Scientist: The target is 50S ribosomal protein L30 from Candidatus Woesearchaeota: MAKKKEISEELKLLKEKVKDGKAILGTERVLKQLRLGNLDRIFLASNCPSEVKKDLTINAGLVGATLIDLELSNEELGVLCKKNFFITVLGIVKE

The starting minibinder is: MPLTLEEVREKAREYALELNGNLLYEGMTVEDFGEDPVATIRAFLIRKLSQENGIPEEEIERDPEAMEVLKEVAEEALEIFKRVKAKLDQ

Predicted structure:
Amino acid sequence: MAKKKEISEELKLLKEKVKDGKAILGTERVLKQLRLGNLDRIFLASNCPSEVKKDLTINAGLVGATLIDLELSNEELGVLCKKNFFITVLGIVKE
Amino acid sequence: MPLTLEEVREKAREYALELNGNLLYEGMTVEDFGEDPVATIRAFLIRKLSQENGIPEEEIERDPEAMEVLKEVAEEALEIFKRVKAKLDQ
């Protein structure tokens, strides 16, 4: 119950930020901005490569960013964000 | 299935070309294809074929010859992406 509500709220936030142009898409760009401390949270597709997830988890912990594992594949995440391509890693920019 | 295998291949190649262009424009790397890149691309192609031609995804997925063609196109698209990306990164 609370877990489902939290995920729904995070997906609403994700969609809002992508629409507003305040999301960073792609593994390389997200990792770079994460290391700079510029991201509030990051979202991973369910089929994110394990090595990539390991790197992002370590870096998110170092800078205090929230990491959210989605149950959506990268193809489904692309559809959700209304992109004509898949998205494996997405980051939300701090103000 | 209402499309011939030749039509499936031709259309899938067009969709894959567009996909690769969008991925390159966004600065994506091989890691962005996920743990199983061919499966990822094929899933995208199935959805695109379905949407553009009015064919239920289920009907495409139940056609083993179409699925094999789509796998071949996905493999081709992945190799093209890697080659182009390597040149751009020089």

Colleague: Every structure and binding outcome here is computed, not measured.

Scientist: Would you expect F33Y with F44M to help this binder engage the target?

Colleague: No, predicted engagement falls sharply, leaving no reliable pose. Binder F33, in the loop, lies against target F86, and F44, in helix 2, against target N84. Adding a hydroxyl to one ring or losing the other may spoil the fit.

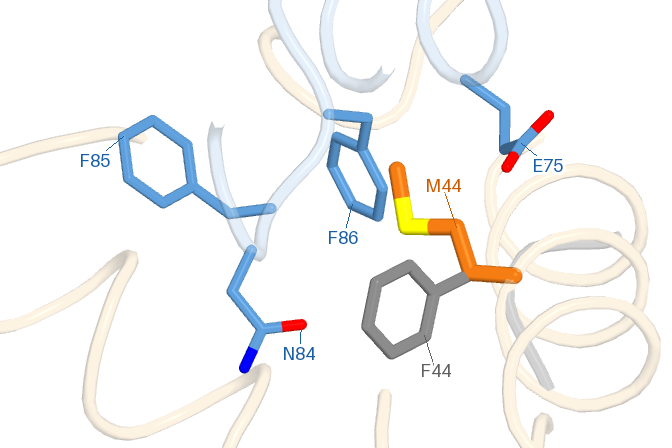
F44M overlaid on the earlier pose near target N84 and F86, with the old side chain gray, the new orange and target residues blue. Only one of the repeated predictions is pictured each time, with dashes for its possible hydrogen bonds; the description keeps to bonds found in a majority of the models.

Scientist: Suppose someone swapped in L19E and D32S. An upgrade?

Colleague: No, a large predicted downgrade, with placement uncertain. L19, in helix 1, touches target F85 and F86, an oily spot for a charge. Serine may not reproduce the hydrogen bonds from loop residue D32 to target T27.

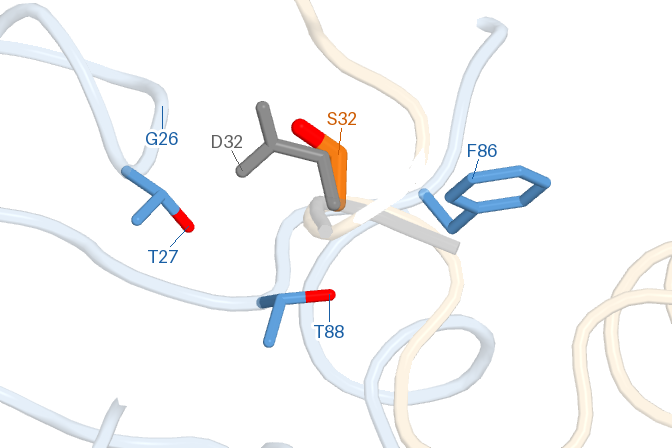
D32S overlaid on the earlier pose near target T27 and T88.

Scientist: Is E35A with R62E deleterious to binding?

Colleague: Yes, predicted to be. Alanine keeps loop position 35's backbone bond to target N47 but loses the hydrogen bond to target S50's backbone, a plausible cost. Position 62, in helix 3, makes no lasting contact either way.

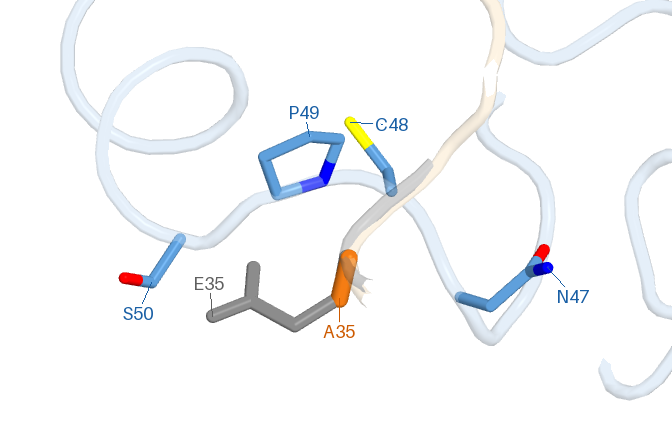
E35A near target N47 and S50.

Scientist: Are N22S, L23V and E35Y likely to strengthen binding?

Colleague: No, they probably weaken the modelled binding. In helix 1, S22 still bonds to target N84 and V23 still touches target F85 and F86. However, Y35 rests against target N47 without the S50 bond, and binder M28 and E31 lose some packing.

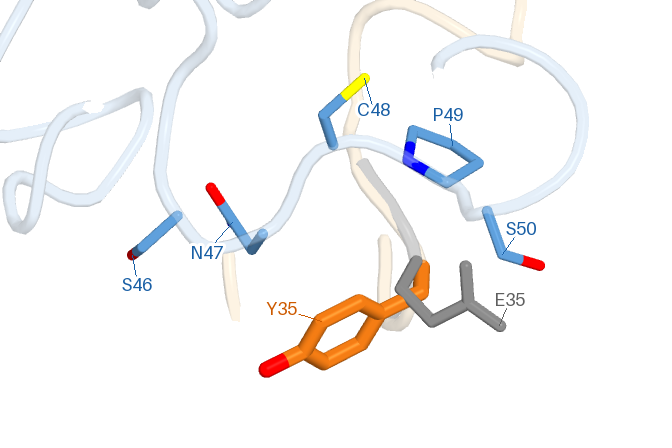
E35Y near target N47 and S50.

Scientist: Would you expect E31K with T40S to help?

Colleague: Yes, predicted engagement improves, making this the running best. Loop position 31 still touches target T27 and V52. In helix 2, S40 keeps its hydrogen bond to target N47 and adds one to N74. Binder A43 now meets target E75, and binder K48 bonds to target N84. Perhaps the smaller serine lets the helix settle.

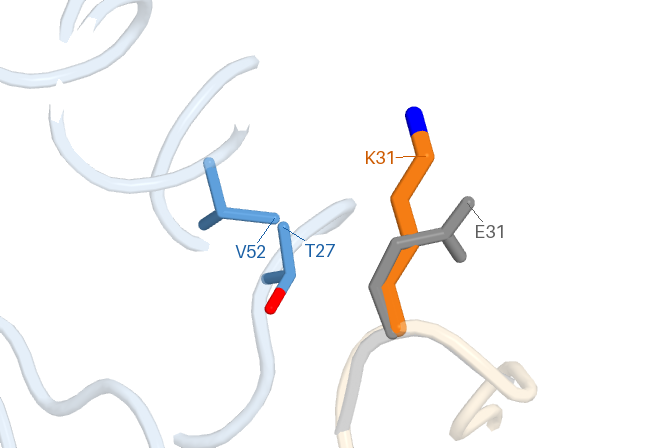
E31K near target T27 and V52.

Scientist: Would swapping in E26D, E35Y and R47P be an upgrade?

Colleague: No, a steep predicted downgrade, without a dependable pose. Binder E26, in helix 1, forms a salt bridge with target R29, and binder R47, in helix 2, another with target E75. Aspartate shortens the first partner; proline removes the second and may distort the helix.

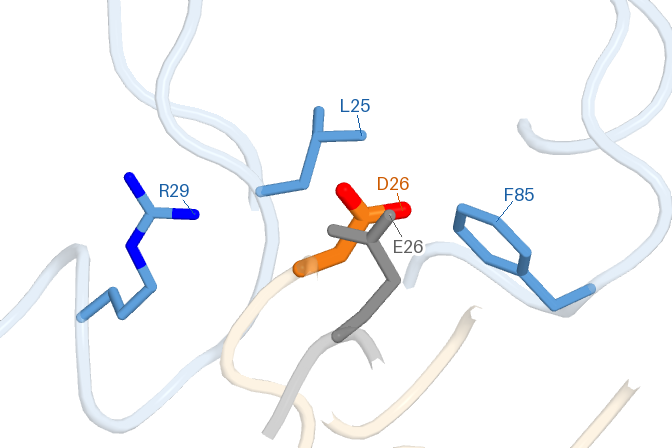
E26D near target R29 and F85.

Scientist: Are F33L, E35A and A43R deleterious?

Colleague: Yes, severely, in the prediction. L33 still touches target F86 and R43 target E75, but the bonds from binder 35 to target S50 and binder K48 to target N84 disappear. Leucine may also fill the ring's space poorly.

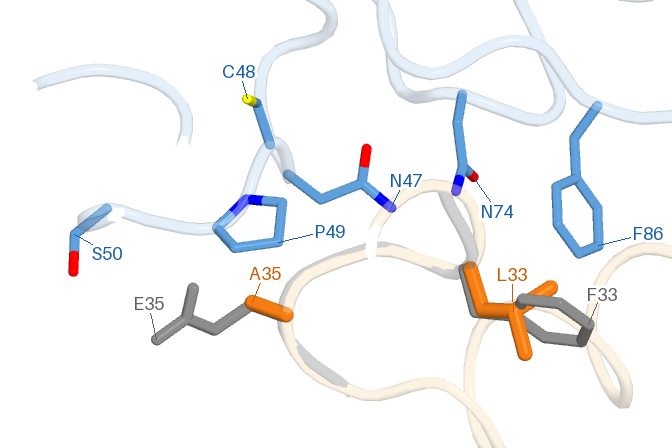
E35A and F33L near target S50 and F86.

Scientist: Are G34N and R47W likely to strengthen binding?

Colleague: No, predicted binding weakens greatly and the pose becomes uncertain. Loop residue G34 just grazes target N47, P49, N74 and T88, perhaps leaving little room for a side chain. Tryptophan cannot replace arginine's charge pairing with target E75.

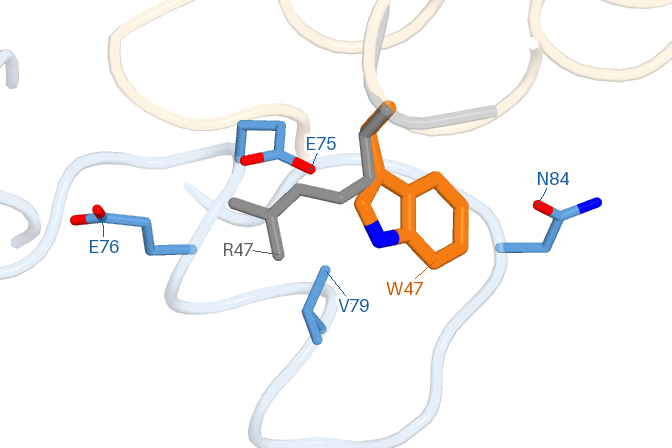
R47W overlaid on the earlier pose near target E75 and V79.

Scientist: Would you expect K31N, D32A and E35D to help?

Colleague: No, they should hinder it badly; no trustworthy pose is predicted. All three shorten loop side chains. Alanine cannot make D32's side-chain bonds to target T27, and aspartate may fall short of target S50.

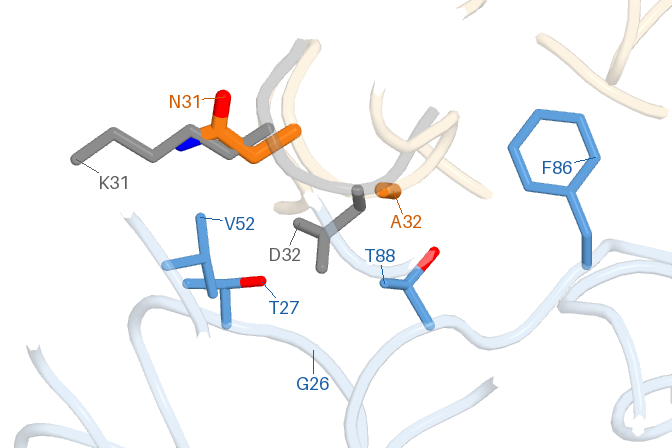
D32A and K31N overlaid on the earlier pose near target T27 and V52.

Scientist: Suppose we take Y25I, E26R and F33W. An upgrade?

Colleague: No, a major predicted downgrade. Position 25, in helix 1, only brushes target R29 before and after. R26 keeps its backbone bond to R29 but replaces the salt bridge with like charges, which may repel. W33 still meets target F86, though it could be too bulky.

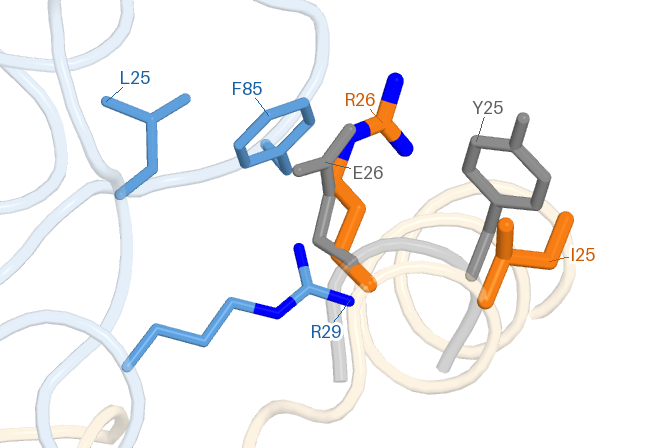
E26R and Y25I near target R29 and F85.

Scientist: Are E26I, D32E and F33R deleterious?

Colleague: Yes, strongly, by prediction, and placement is unclear. Isoleucine cannot pair with target R29, glutamate may overshoot target T27, and arginine brings charge where a ring met target F86.

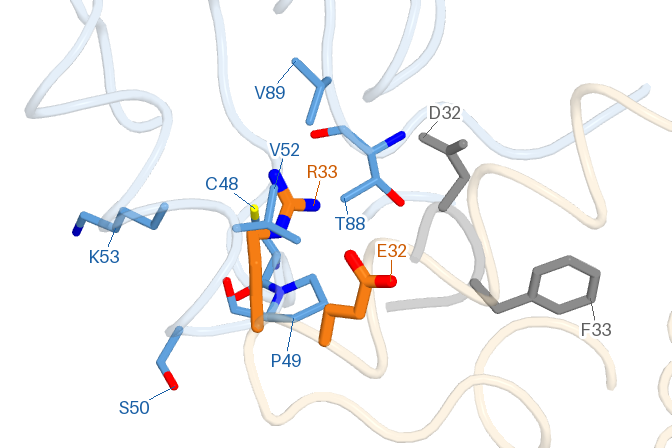
D32E and F33R overlaid on the earlier pose near target P49 and T88.

Scientist: Are M28F, K31E and V38I likely to strengthen binding?

Colleague: Yes, that is the prediction, and this mutant becomes the running best. Loop residue F28 keeps methionine's contacts with target L25, G26 and F85, where a rigid ring may fit more snugly. Restored E31 still touches target T27 and V52, and position 38, in helix 2, has no persistent contact. No edit can be credited alone.

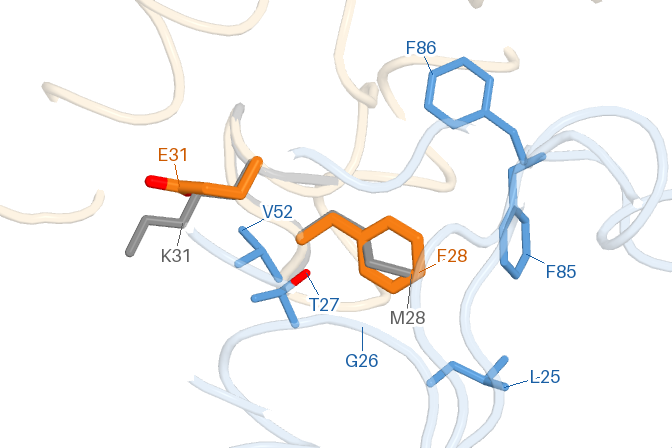
M28F and K31E near target L25, F85 and V52.

Scientist: Would you expect E31N, F33L and S40A to help?

Colleague: No, modelled engagement drops steeply. N31 and L33 keep their contacts, but A40 lacks the hydroxyl that bonded to target N47 and N74. The contacts gained at binder A43 and K48 also vanish, suggesting helix 2 shifts.

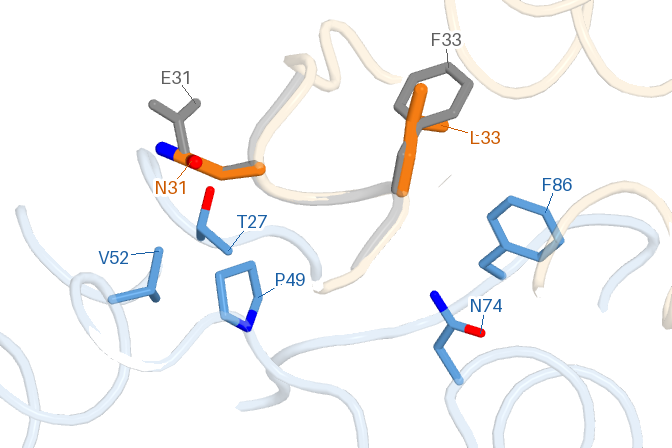
E31N and F33L near target V52 and F86.

Scientist: Would L19W with S40L be an upgrade?

Colleague: No, a large predicted downgrade with no settled pose. Tryptophan may crowd target F85 and F86, while leucine puts oily bulk where serine bonded to the target's asparagines.

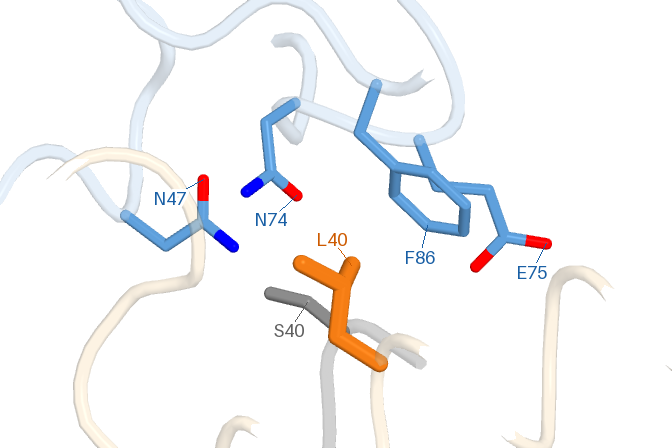
S40L near target N47 and N74.

Scientist: Is P2K with T29S deleterious?

Colleague: Yes, predicted binding declines. Position 2, near the binder's N-terminus, has no stable contact, and loop position 29 still touches target E28. Binder K48 loses its bond to target N84, but the contacts don't reveal why.

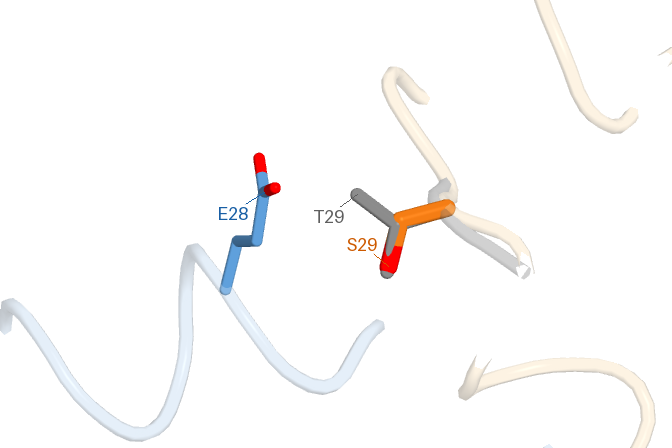
T29S near target E28.

Scientist: Are N22T, F28Q and R47V likely to strengthen binding?

Colleague: No, predicted binding is far weaker, with the pose in doubt. Threonine may miss N22's bond to target N84's backbone, glutamine is polar for the patch at target L25 and F85, and valine cannot bridge to target E75.

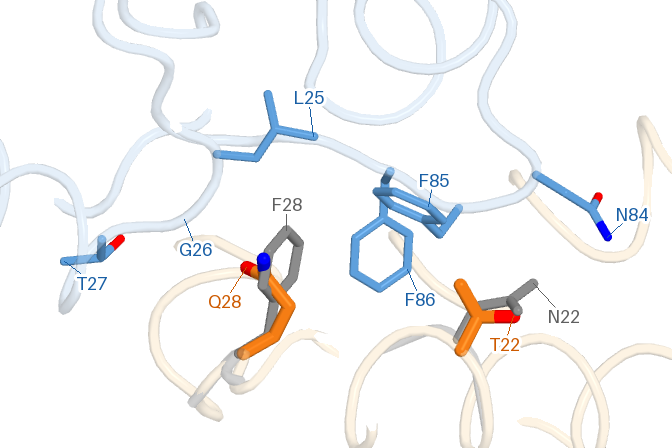
F28Q and N22T overlaid on the earlier pose near target N84 and F85.

Scientist: Would you expect L19A, D32E and A43F to help?

Colleague: No, they should hinder it greatly; the model finds no convincing pose. Alanine offers target F85 and F86 less surface, glutamate may disturb the bonds to target T27, and phenylalanine may crowd target E75.

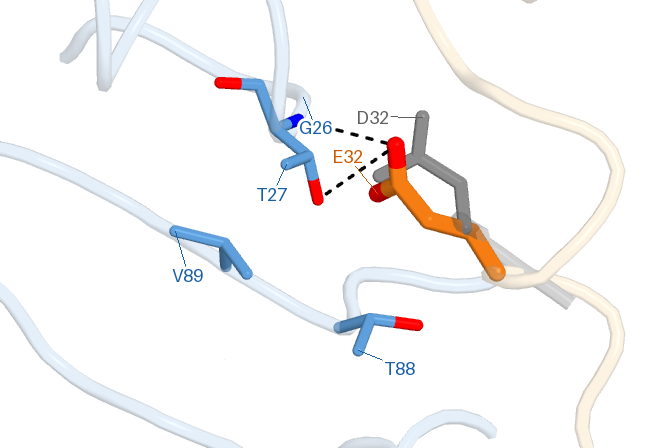
D32E near target T27 and T88.

Scientist: Suppose someone swapped in E18T, S40F and I41P. An upgrade?

Colleague: No, a severe predicted downgrade, with no secure placement. In helix 1, threonine may not reach target N84 as E18 does. Phenylalanine removes S40's hydroxyl, and proline may bend helix 2 where I41 meets target F86.

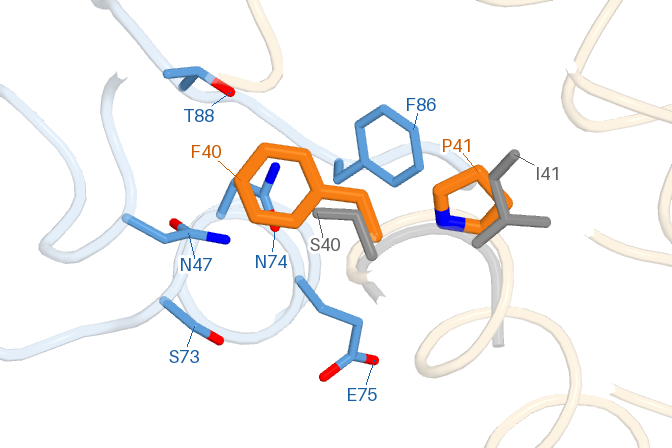
S40F and I41P overlaid on the earlier pose near target N74 and F86.

Scientist: Are E26Q, E31K and V84E deleterious?

Colleague: No, they are predicted to be advantageous, so all three join the running best. Q26 loses the salt bridge but keeps its backbone bond to target R29 and its packing against target F85. K31 touches target V52 but no longer T27. Binder position 84, in helix 4, has no steady contact. These contacts don't explain the gain, but the bridge appears dispensable.

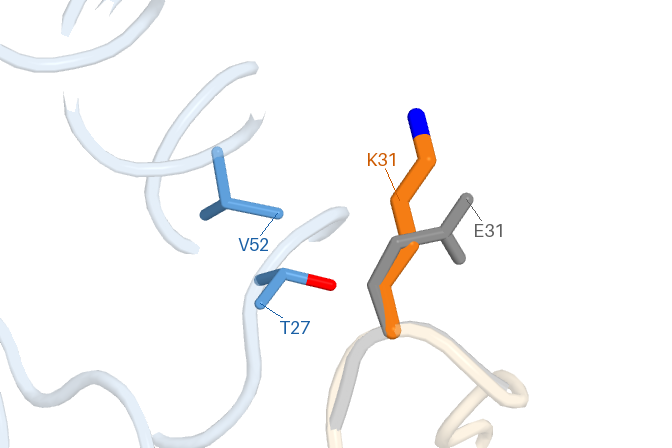
E31K near target T27 and V52.

Scientist: Which design is best overall?

Colleague: That last mutant, carrying E26Q, M28F, E31K, V38I, T40S and V84E. Its predicted binding is far better than the start's, with a confidently modelled interface: MPLTLEEVREKAREYALELNGNLLYQGFTVKDFGEDPIASIRAFLIRKLSQENGIPEEEIERDPEAMEVLKEVAEEALEIFKREKAKLDQ

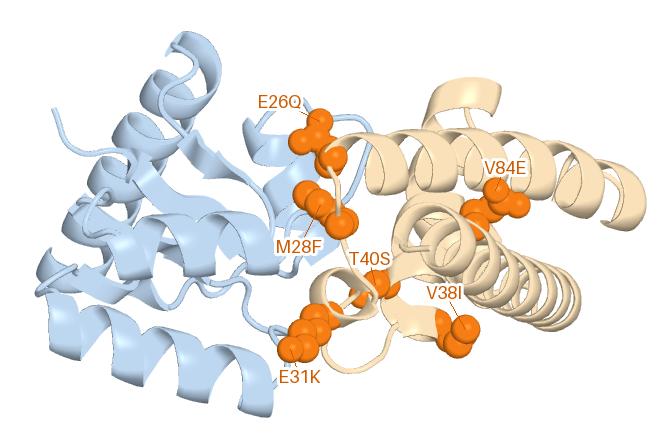
The final complex, with the target pale blue, the binder pale orange and side chains differing from the start as orange spheres.

Scientist: What does this target want from a binder?

Colleague: The predictions favor hydrophobic cover for target F85 and F86, supplied by binder L19, L23, F28, F33 and I41. Around that they favor polar groups of the right length: binder N22 for target N84, D32 for target T27, E35 for target S50, a small S40 for target N47 and N74, and a positive R47 for target E75. Binder position 26 accepts glutamate or glutamine, and 31 accepts glutamate or lysine.

They disfavor charge on the hydrophobic patch, replacing binder D32, F33 or E35, bulk at 40 or 43, arginine facing target R29, and proline in helix 2. Because every mutant combines edits, each single-position preference remains an inference.